Designing a nanobody against an archaeal HTH domain protein

The surface this nanobody covers is a patch of strands, with a loop and part of a helix beside it, on an HTH domain-containing protein from Archaea. Every structure and every change in binding here comes from computation, not measurement.

The target sequence, possibly one domain of the protein: MIDFACKRFDLNEVIKCGLNLTKSDYKILQYLVFESKDVISSEEISKKLKIDVSTAQRSLKKLRDQGLVHRSQINLSPGGYVYVYSAKNRNELKKMILEIVNNWSKKVEDELNSWSKK

The starting nanobody: QVQLVESGGGLVQAGGSLRLSCAASGRTLSRSVMGWFRQAPGKEREFVAVVLQSGIYTDYAHSVKGRFTISRDNAKNTVYLQMNSLKPEDTAVYYCAVYRLDDGGPPNRYWGQGTQVTVSS

The two are predicted to dock like this:
Amino acid sequence: MIDFACKRFDLNEVIKCGLNLTKSDYKILQYLVFESKDVISSEEISKKLKIDVSTAQRSLKKLRDQGLVHRSQINLSPGGYVYVYSAKNRNELKKMILEIVNNWSKKVEDELNSWSKK
Amino acid sequence: QVQLVESGGGLVQAGGSLRLSCAASGRTLSRSVMGWFRQAPGKEREFVAVVLQSGIYTDYAHSVKGRFTISRDNAKNTVYLQMNSLKPEDTAVYYCAVYRLDDGGPPNRYWGQGTQVTVSS
Repeated sequence: MIDFACKRFDLNEVIKCGLNLTKSDYKILQYLVFESKDVISSEEISKKLKIDVSTAQRSLKKLRDQGLVHRSQINLSPGGYVYVYSAKNRNELKKMILEIVNNWSKKVEDELNSWSKK
Repeated sequence: QVQLVESGGGLVQAGGSLRLSCAASGRTLSRSVMGWFRQAPGKEREFVAVVLQSGIYTDYAHSVKGRFTISRDNAKNTVYLQMNSLKPEDTAVYYCAVYRLDDGGPPNRYWGQGTQVTVSS
């Protein structure tokens, strides 16, 4: 494989950069996709991954806003609830990642094609 | 499929104590949020206590705070409700509940059969 920009291929770095994720964001996403078998709260994620609860909550909000994570509500009648989180389907995540890479490839192609106009 | 079986209910005098157990079969509970609910005659089922997966994060209905303690032993696939300083108004059928994610939808709540707790004055 040809090194690009003096970097070896690393799928983890491609995903983090492509989705604009911090280390904490990516650690939480990986856990939800590969390790969690059920829904989990931000407090439990914080304990499991040794990440501050506020950091975990910030990351989960970001992942949810990007459509990578679903939030559900468990009601604790009367008047209480717990938010719990789960990842999108692995196939959906694969499609999202490939689309980002493909779109980047198209941008490179468009720039190279502009060389012909001059 | 999960099956929940409660035990440890019975008759006790006011001020006494009981410990309820909820054993699960069919799957491991360590990844599930667990709770206890109760239903007195002629009333709707009401929340008593909840415990999250690690056993550290808990919450309680106001009426039982300081008297009841929920805990879990994930190695035994069991959830407990320690009930102290029991009052006649605690008389009810007590139900264990588990929350699970089925087919990627919102979490569903599954109930056990219930165990009777009767507190005499």

Numbering runs sequentially along each chain, without an antibody scheme. Each candidate is made from the best design so far and compared with it. Changed residues are always the binder's, and the residues they touch are the target's.

Does Q53E/I56V/R109K improve recognition of the target? In CDR2, Q53 hydrogen-bonds to the V39 backbone and to E44, and I56 rests against K47; in CDR3, R109 grazes N75. No, predicted recognition worsens. No reliable pose emerges, but a new acid beside E44 may be repelled.

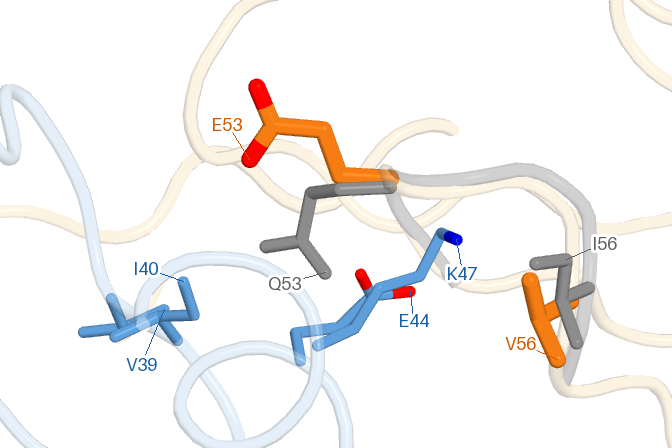
Q53E and I56V near the target's V39, E44 and K47, with old side chains gray, new ones orange and target residues blue. These views use one predicted model apiece and draw its polar contacts as dashes; the description keeps to bonds found in a majority of the models.

How does Y99N/R100H/L101V alter the interaction? In CDR3, Y99 lies against I74, R100 brushes D38, and L101 touches V39 while its backbone bonds to D38. The modelled interaction is diminished. The pose is uncertain, though small, polar asparagine would probably cover I74 poorly.

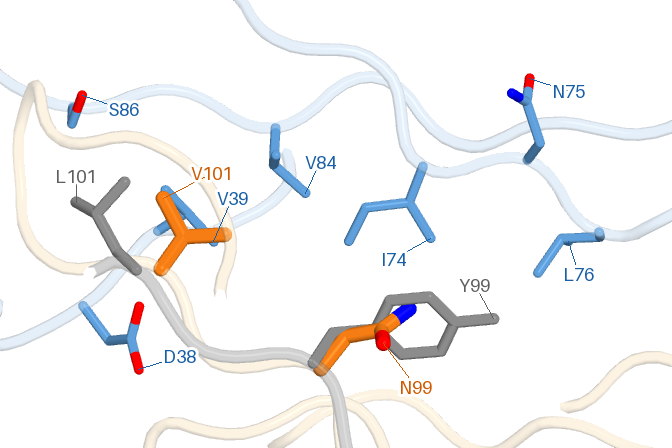
L101V and Y99N near the target's D38, V39 and I74.

After Q53P/P107V, how well does this binder bind? Q53 has its hydrogen bonds to V39 and E44, and P107 in CDR3 meets V39 and S72. Better than before, the model predicts, and both changes carry forward. The pose shifts: P53 sits against D38 and V39, V107 reaches I74, and the binder's R31 gains a salt bridge to D38. Nonpolar contact may outweigh the lost hydrogen bonds, though neither change is tested alone.

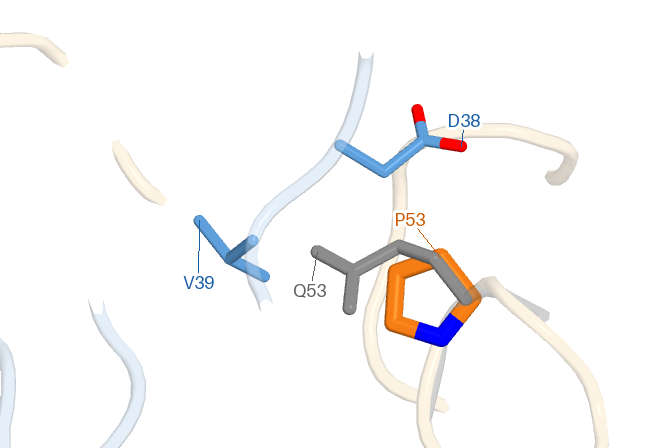
Q53P beside the target's D38 and V39, with the old binder laid onto the new pose.

What's the verdict on L52Y/P53H? L52 in CDR2 nestles against S41, E44 and V84, and P53 against D38 and V39. Unfavourable, with much weaker predicted binding. The model cannot settle on a pose; perhaps these bulkier rings crowd the site.

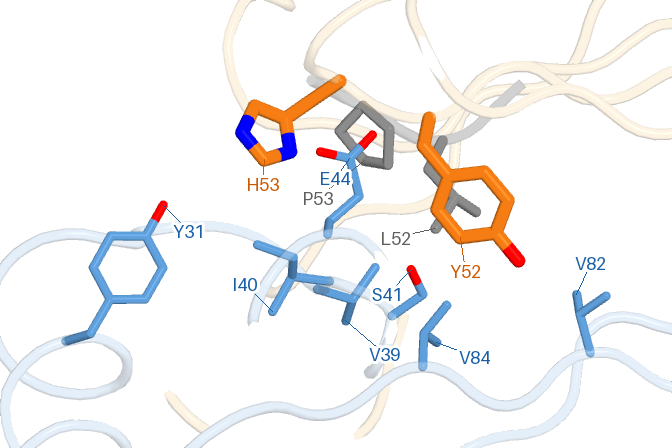
L52Y and P53H near the target's V39, S41, E44 and V84.

Should R31E/L52M/I56T go into affinity maturation? R31 in CDR1 bonds to the K37 backbone and pairs with D38, L52 contacts S41, E44 and V84, and I56 touches E44. No; it is expected to undermine binding. The placement is unclear, but reversing a charge beside D38 could turn attraction into repulsion.

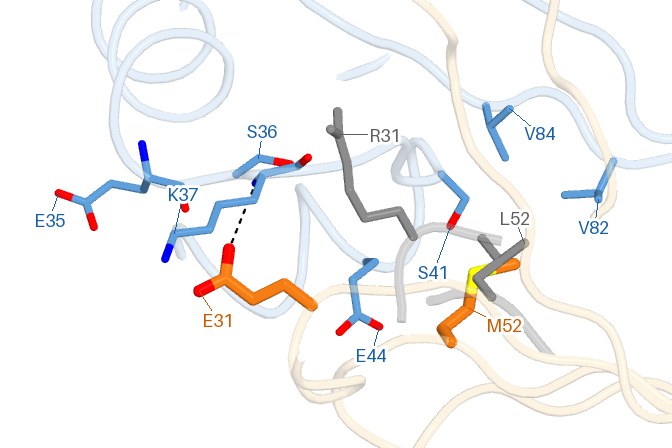
L52M and R31E near the target's K37, S41, E44 and V84.

Does I56L/Y99W compromise binding? I56 leans on E44, while Y99 covers I74 and hydrogen-bonds to the N75 backbone. It doesn't; it greatly strengthens predicted binding, and this becomes the best design so far. W99 gives up the hydrogen bond but spans I74 and L76, while L56 only skims E44. A broad ring over these hydrophobic strand residues is a plausible reason, although the changes come together.

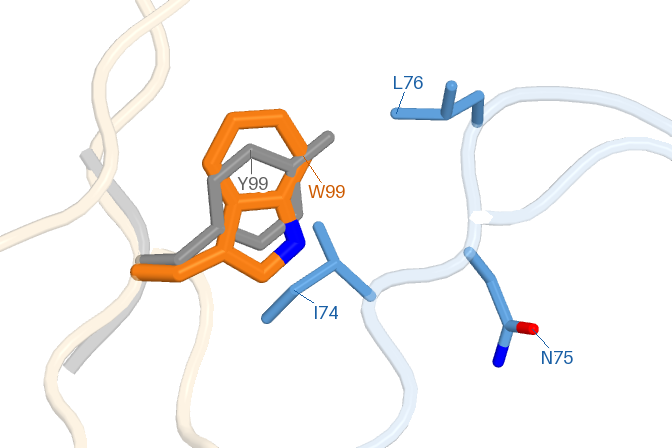
Y99W beside the target's I74, N75 and L76.

Does L52G/Y57F/D59W confer better recognition? In CDR2, L52 contacts S41 and V84, Y57 lies along E43, E44 and V82, and D59 just reaches L76. No, computed recognition worsens. In a shifted pose, W59 meets L76 and V82, F57 moves to D38, V39 and V84, and G52 makes only faint contact. The binder's S54 trades its bond with E44 for bonds with D38. Removing the leucine side chain may unseat the loop.

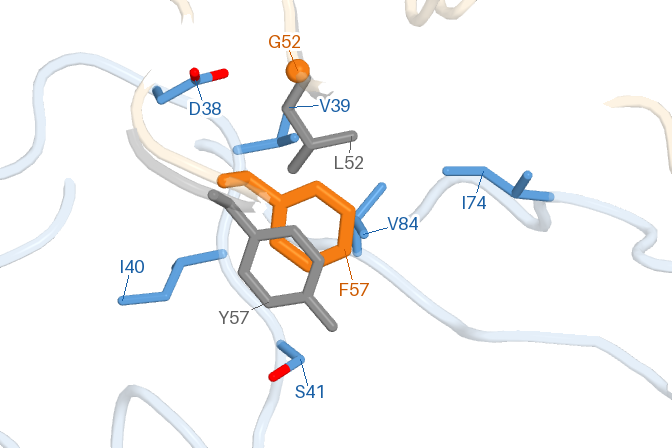
Y57F and L52G near the target's D38, V39 and V84, with the old binder laid onto the new pose.

How does S30A/R31F change the interaction? In CDR1, S30 grazes D38, and R31 lies against D38 while bonding to the K37 backbone. The predicted interaction is sharply diminished. There is no dependable pose, but phenylalanine offers this charged loop neither a positive charge nor a side-chain hydrogen bond.

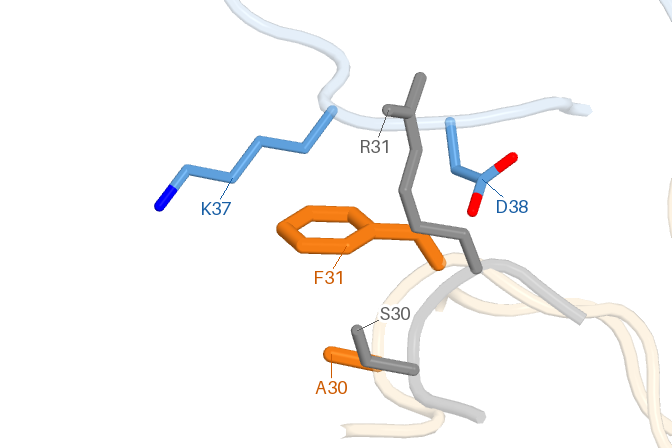
R31F and S30A beside the target's K37 and D38.

After V33F/R109L, how well does the nanobody bind? V33 in CDR1 touches I74, and R109 now hydrogen-bonds to the N75 backbone. Far less well than before, by prediction. With the pose unresolved, we can only suspect crowding at I74 or the loss of arginine's bond.

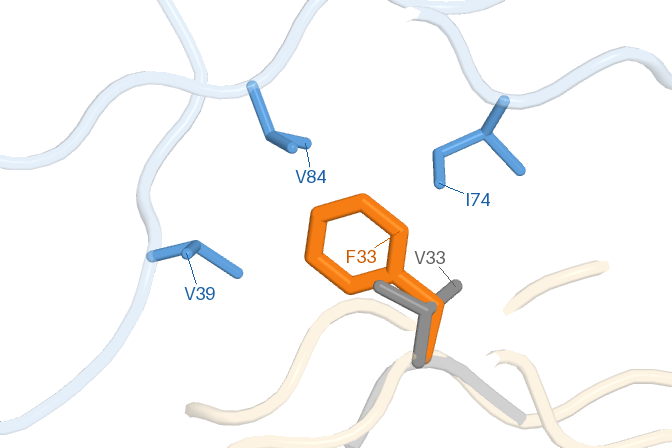
V33F near the target's V39, I74 and V84, overlaid on the earlier pose.

What's the verdict on S30D/W99L? S30 sits at the edge of D38, and W99 covers I74 and L76. Strongly unfavourable for modelled binding. No clear pose results. Leucine may be too small to replace the ring, and aspartate may repel D38.

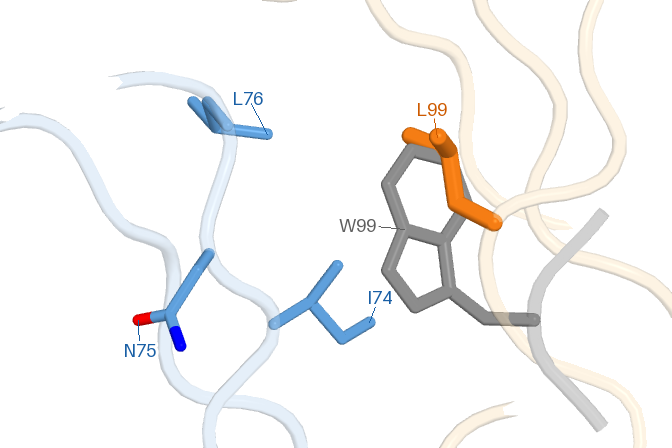
W99L beside the target's I74, N75 and L76.

Should Y57N/L101P be taken forward? Y57 lines E43, E44 and V82, and L101 now touches I74. No; it seems to undermine predicted binding badly. The structure is uncertain, but asparagine removes a broad contact surface and proline could distort CDR3.

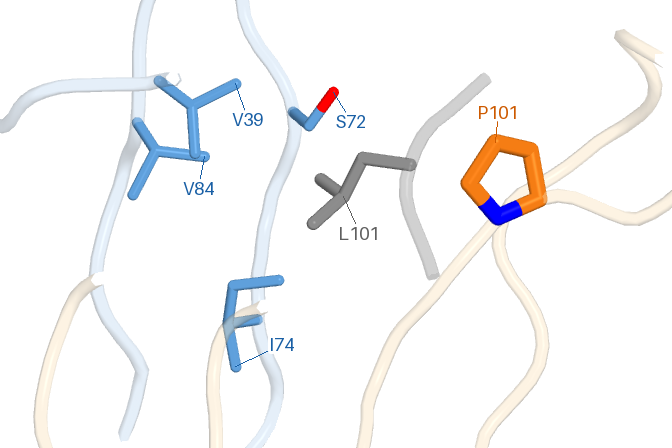
L101P near the target's V39, I74 and V84, overlaid on the earlier pose.

Does L52Y/G104K compromise binding? L52 fits against S41 and V84, and G104 in CDR3 brushes H70. Yes, computed binding is severely compromised. No firm pose appears. Tyrosine may again be too large, though replacing a flexible glycine could also matter.

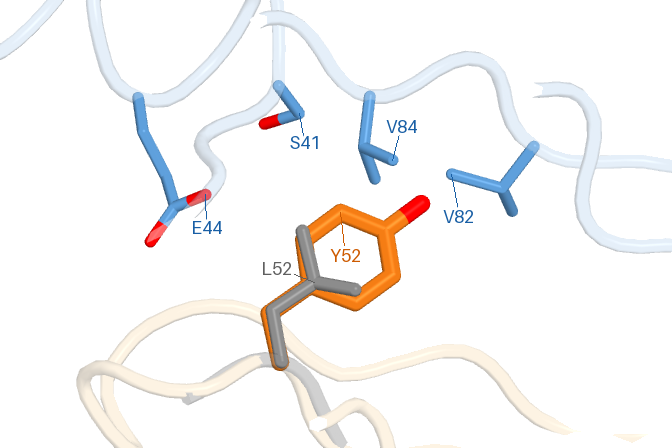
L52Y near the target's S41, E44 and V84, overlaid on the earlier pose.

Does L52F/L101F/V107I improve recognition? L52 meets S41 and V84, L101 meets I74, and V107 lightly touches S72, Q73 and I74. No, predicted recognition is far worse. The model cannot place the binder reliably. Every change adds bulk, so hydrophobicity without fit is probably not enough.

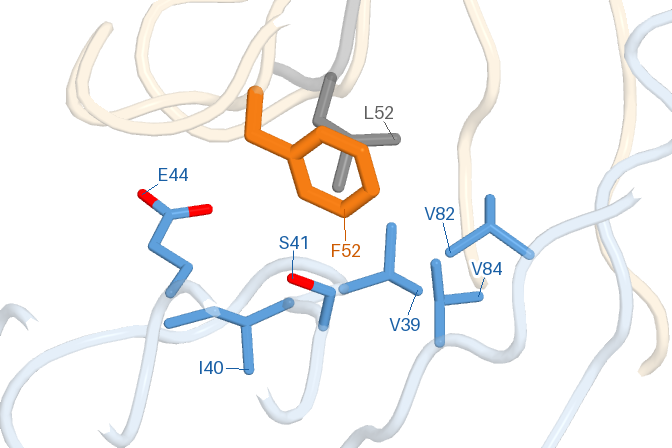
L52F near the target's S41, E44 and V84.

How does P53F/L56K/Y57F affect the interaction? P53 rests on D38 and V39, L56 skims E44, and Y57 lies along E43, E44 and V82. The modelled interaction is greatly diminished. Without a trustworthy pose the cause is open, though losing proline could reshape CDR2.

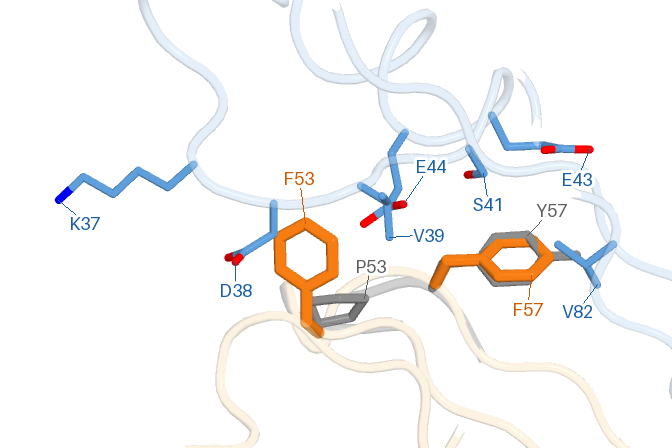
Y57F and P53F near the target's D38, V39, E43 and E44, overlaid on the earlier pose.

After R31K/L56E/L101V, how well does it bind? R31 contacts D38 and the K37 backbone, L56 grazes E44, and L101 touches I74. Better than before, we predict, and these changes are kept. V101 now meets V39, K31 lightly touches K37, D38 and V39, and E56 brushes E44 and K48. These contacts do not clearly explain the gain. L101V also appeared in a losing candidate, so its company may matter.

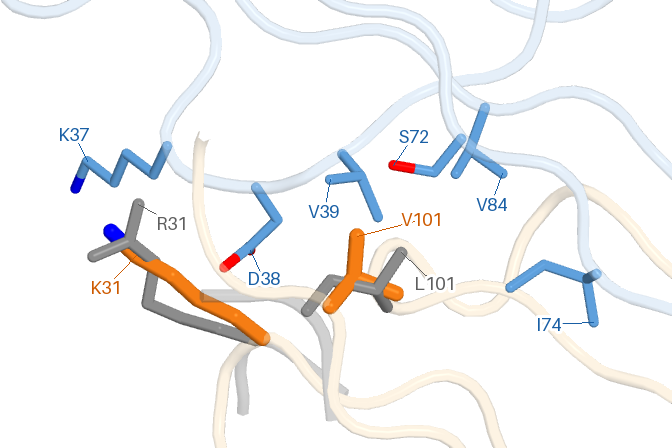
L101V and R31K near the target's K37, D38, V39 and I74.

What's the verdict on L52Y/D103H? L52 still sits against S41 and V84, and D103 in CDR3 just reaches S86. Unfavourable, with far weaker expected binding. The pose is again undetermined. Tyrosine has now lost with different partner changes, which suggests it fits poorly here.

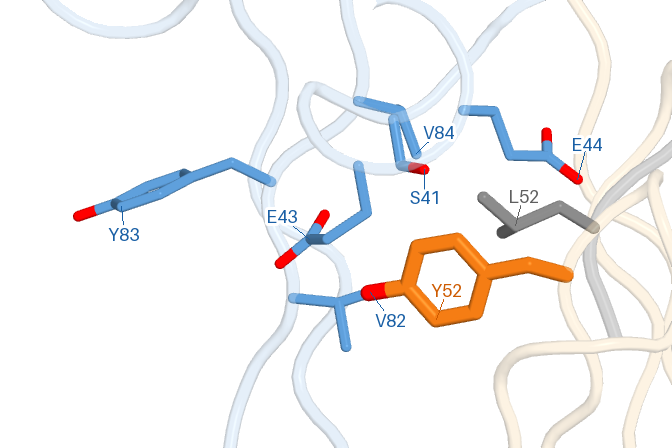
L52Y near the target's S41, E44 and V84.

Should W99Y/G104Y go into affinity maturation? W99 spans I74 and L76, and G104 grazes H70. No; it is predicted to weaken binding greatly. Y99 keeps I74 and regains the N75 backbone bond but loses L76, while Y104 meets H70 and bonds to E92. The new bonds may not repay uncovering L76, or the loop may need its glycine.

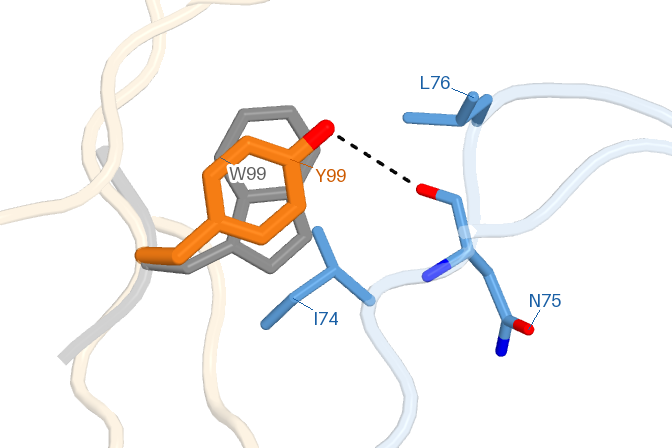
W99Y beside the target's I74, N75 and L76.

Does S54D/Y57F compromise binding? S54 in CDR2 hydrogen-bonds to E44, and Y57 contacts S41, E43, E44 and V82. Yes, predicted binding suffers heavily. D54 puts a negative charge close to E44, and F57 retains only E44. Repulsion and lost contact probably both contribute.

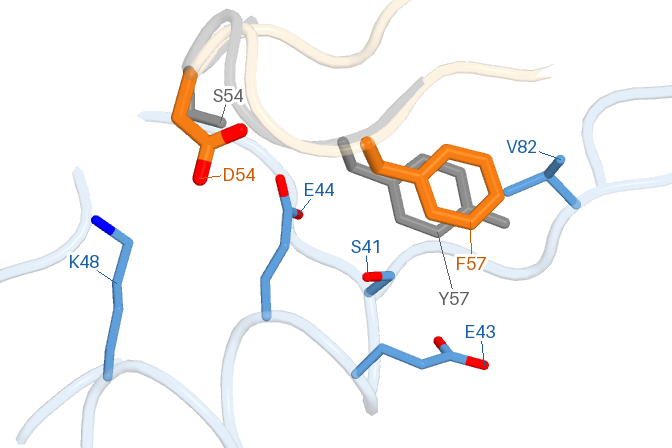
Y57F and S54D near the target's S41, E43, E44 and V82.

The best design overall carries R31K/Q53P/I56E/Y99W/L101V/P107V. It is predicted to bind far better than the start, with moderate confidence in its interface.

Its sequence: QVQLVESGGGLVQAGGSLRLSCAASGRTLSKSVMGWFRQAPGKEREFVAVVLPSGEYTDYAHSVKGRFTISRDNAKNTVYLQMNSLKPEDTAVYYCAVWRVDDGGPVNRYWGQGTQVTVSS

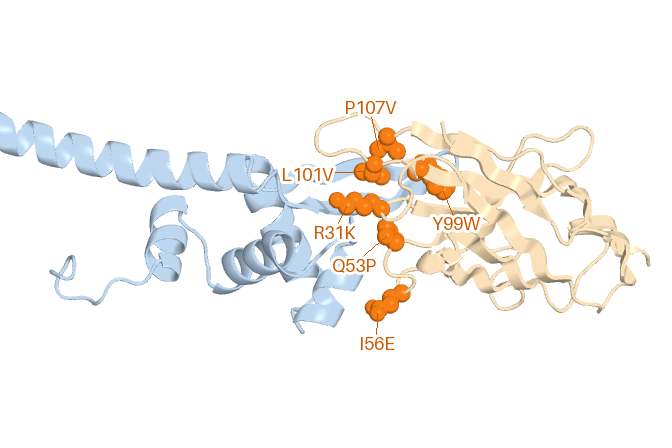
The whole final complex, with the target pale blue, the binder pale orange and side chains that differ from the start as orange spheres.

So what does this target want? The predictions favor hydrophobic cover for its strands. The binder's W99 spans I74 and L76, helped by V33 and V107 at I74 and by F37, F47 and V50 at L76. Its R109 adds a hydrogen bond to the N75 backbone.

Toward the target's loop and helix, they favor compact side chains: the binder's P53 and V101 against V39, and L52 against S41 and V84. The acidic helix suits neutral, hydroxyl-bearing partners, with S54 bonding to E44 and Y57 lying along E43 and E44. Position 31 does best with a basic residue near the target's D38.

The predictions discourage aromatic rings at binder position 52, smaller residues at 99, replacing Y57, and acids at 31 or 54, although the peripheral E56 is tolerated. Since every candidate combines changes, these preferences remain inferences.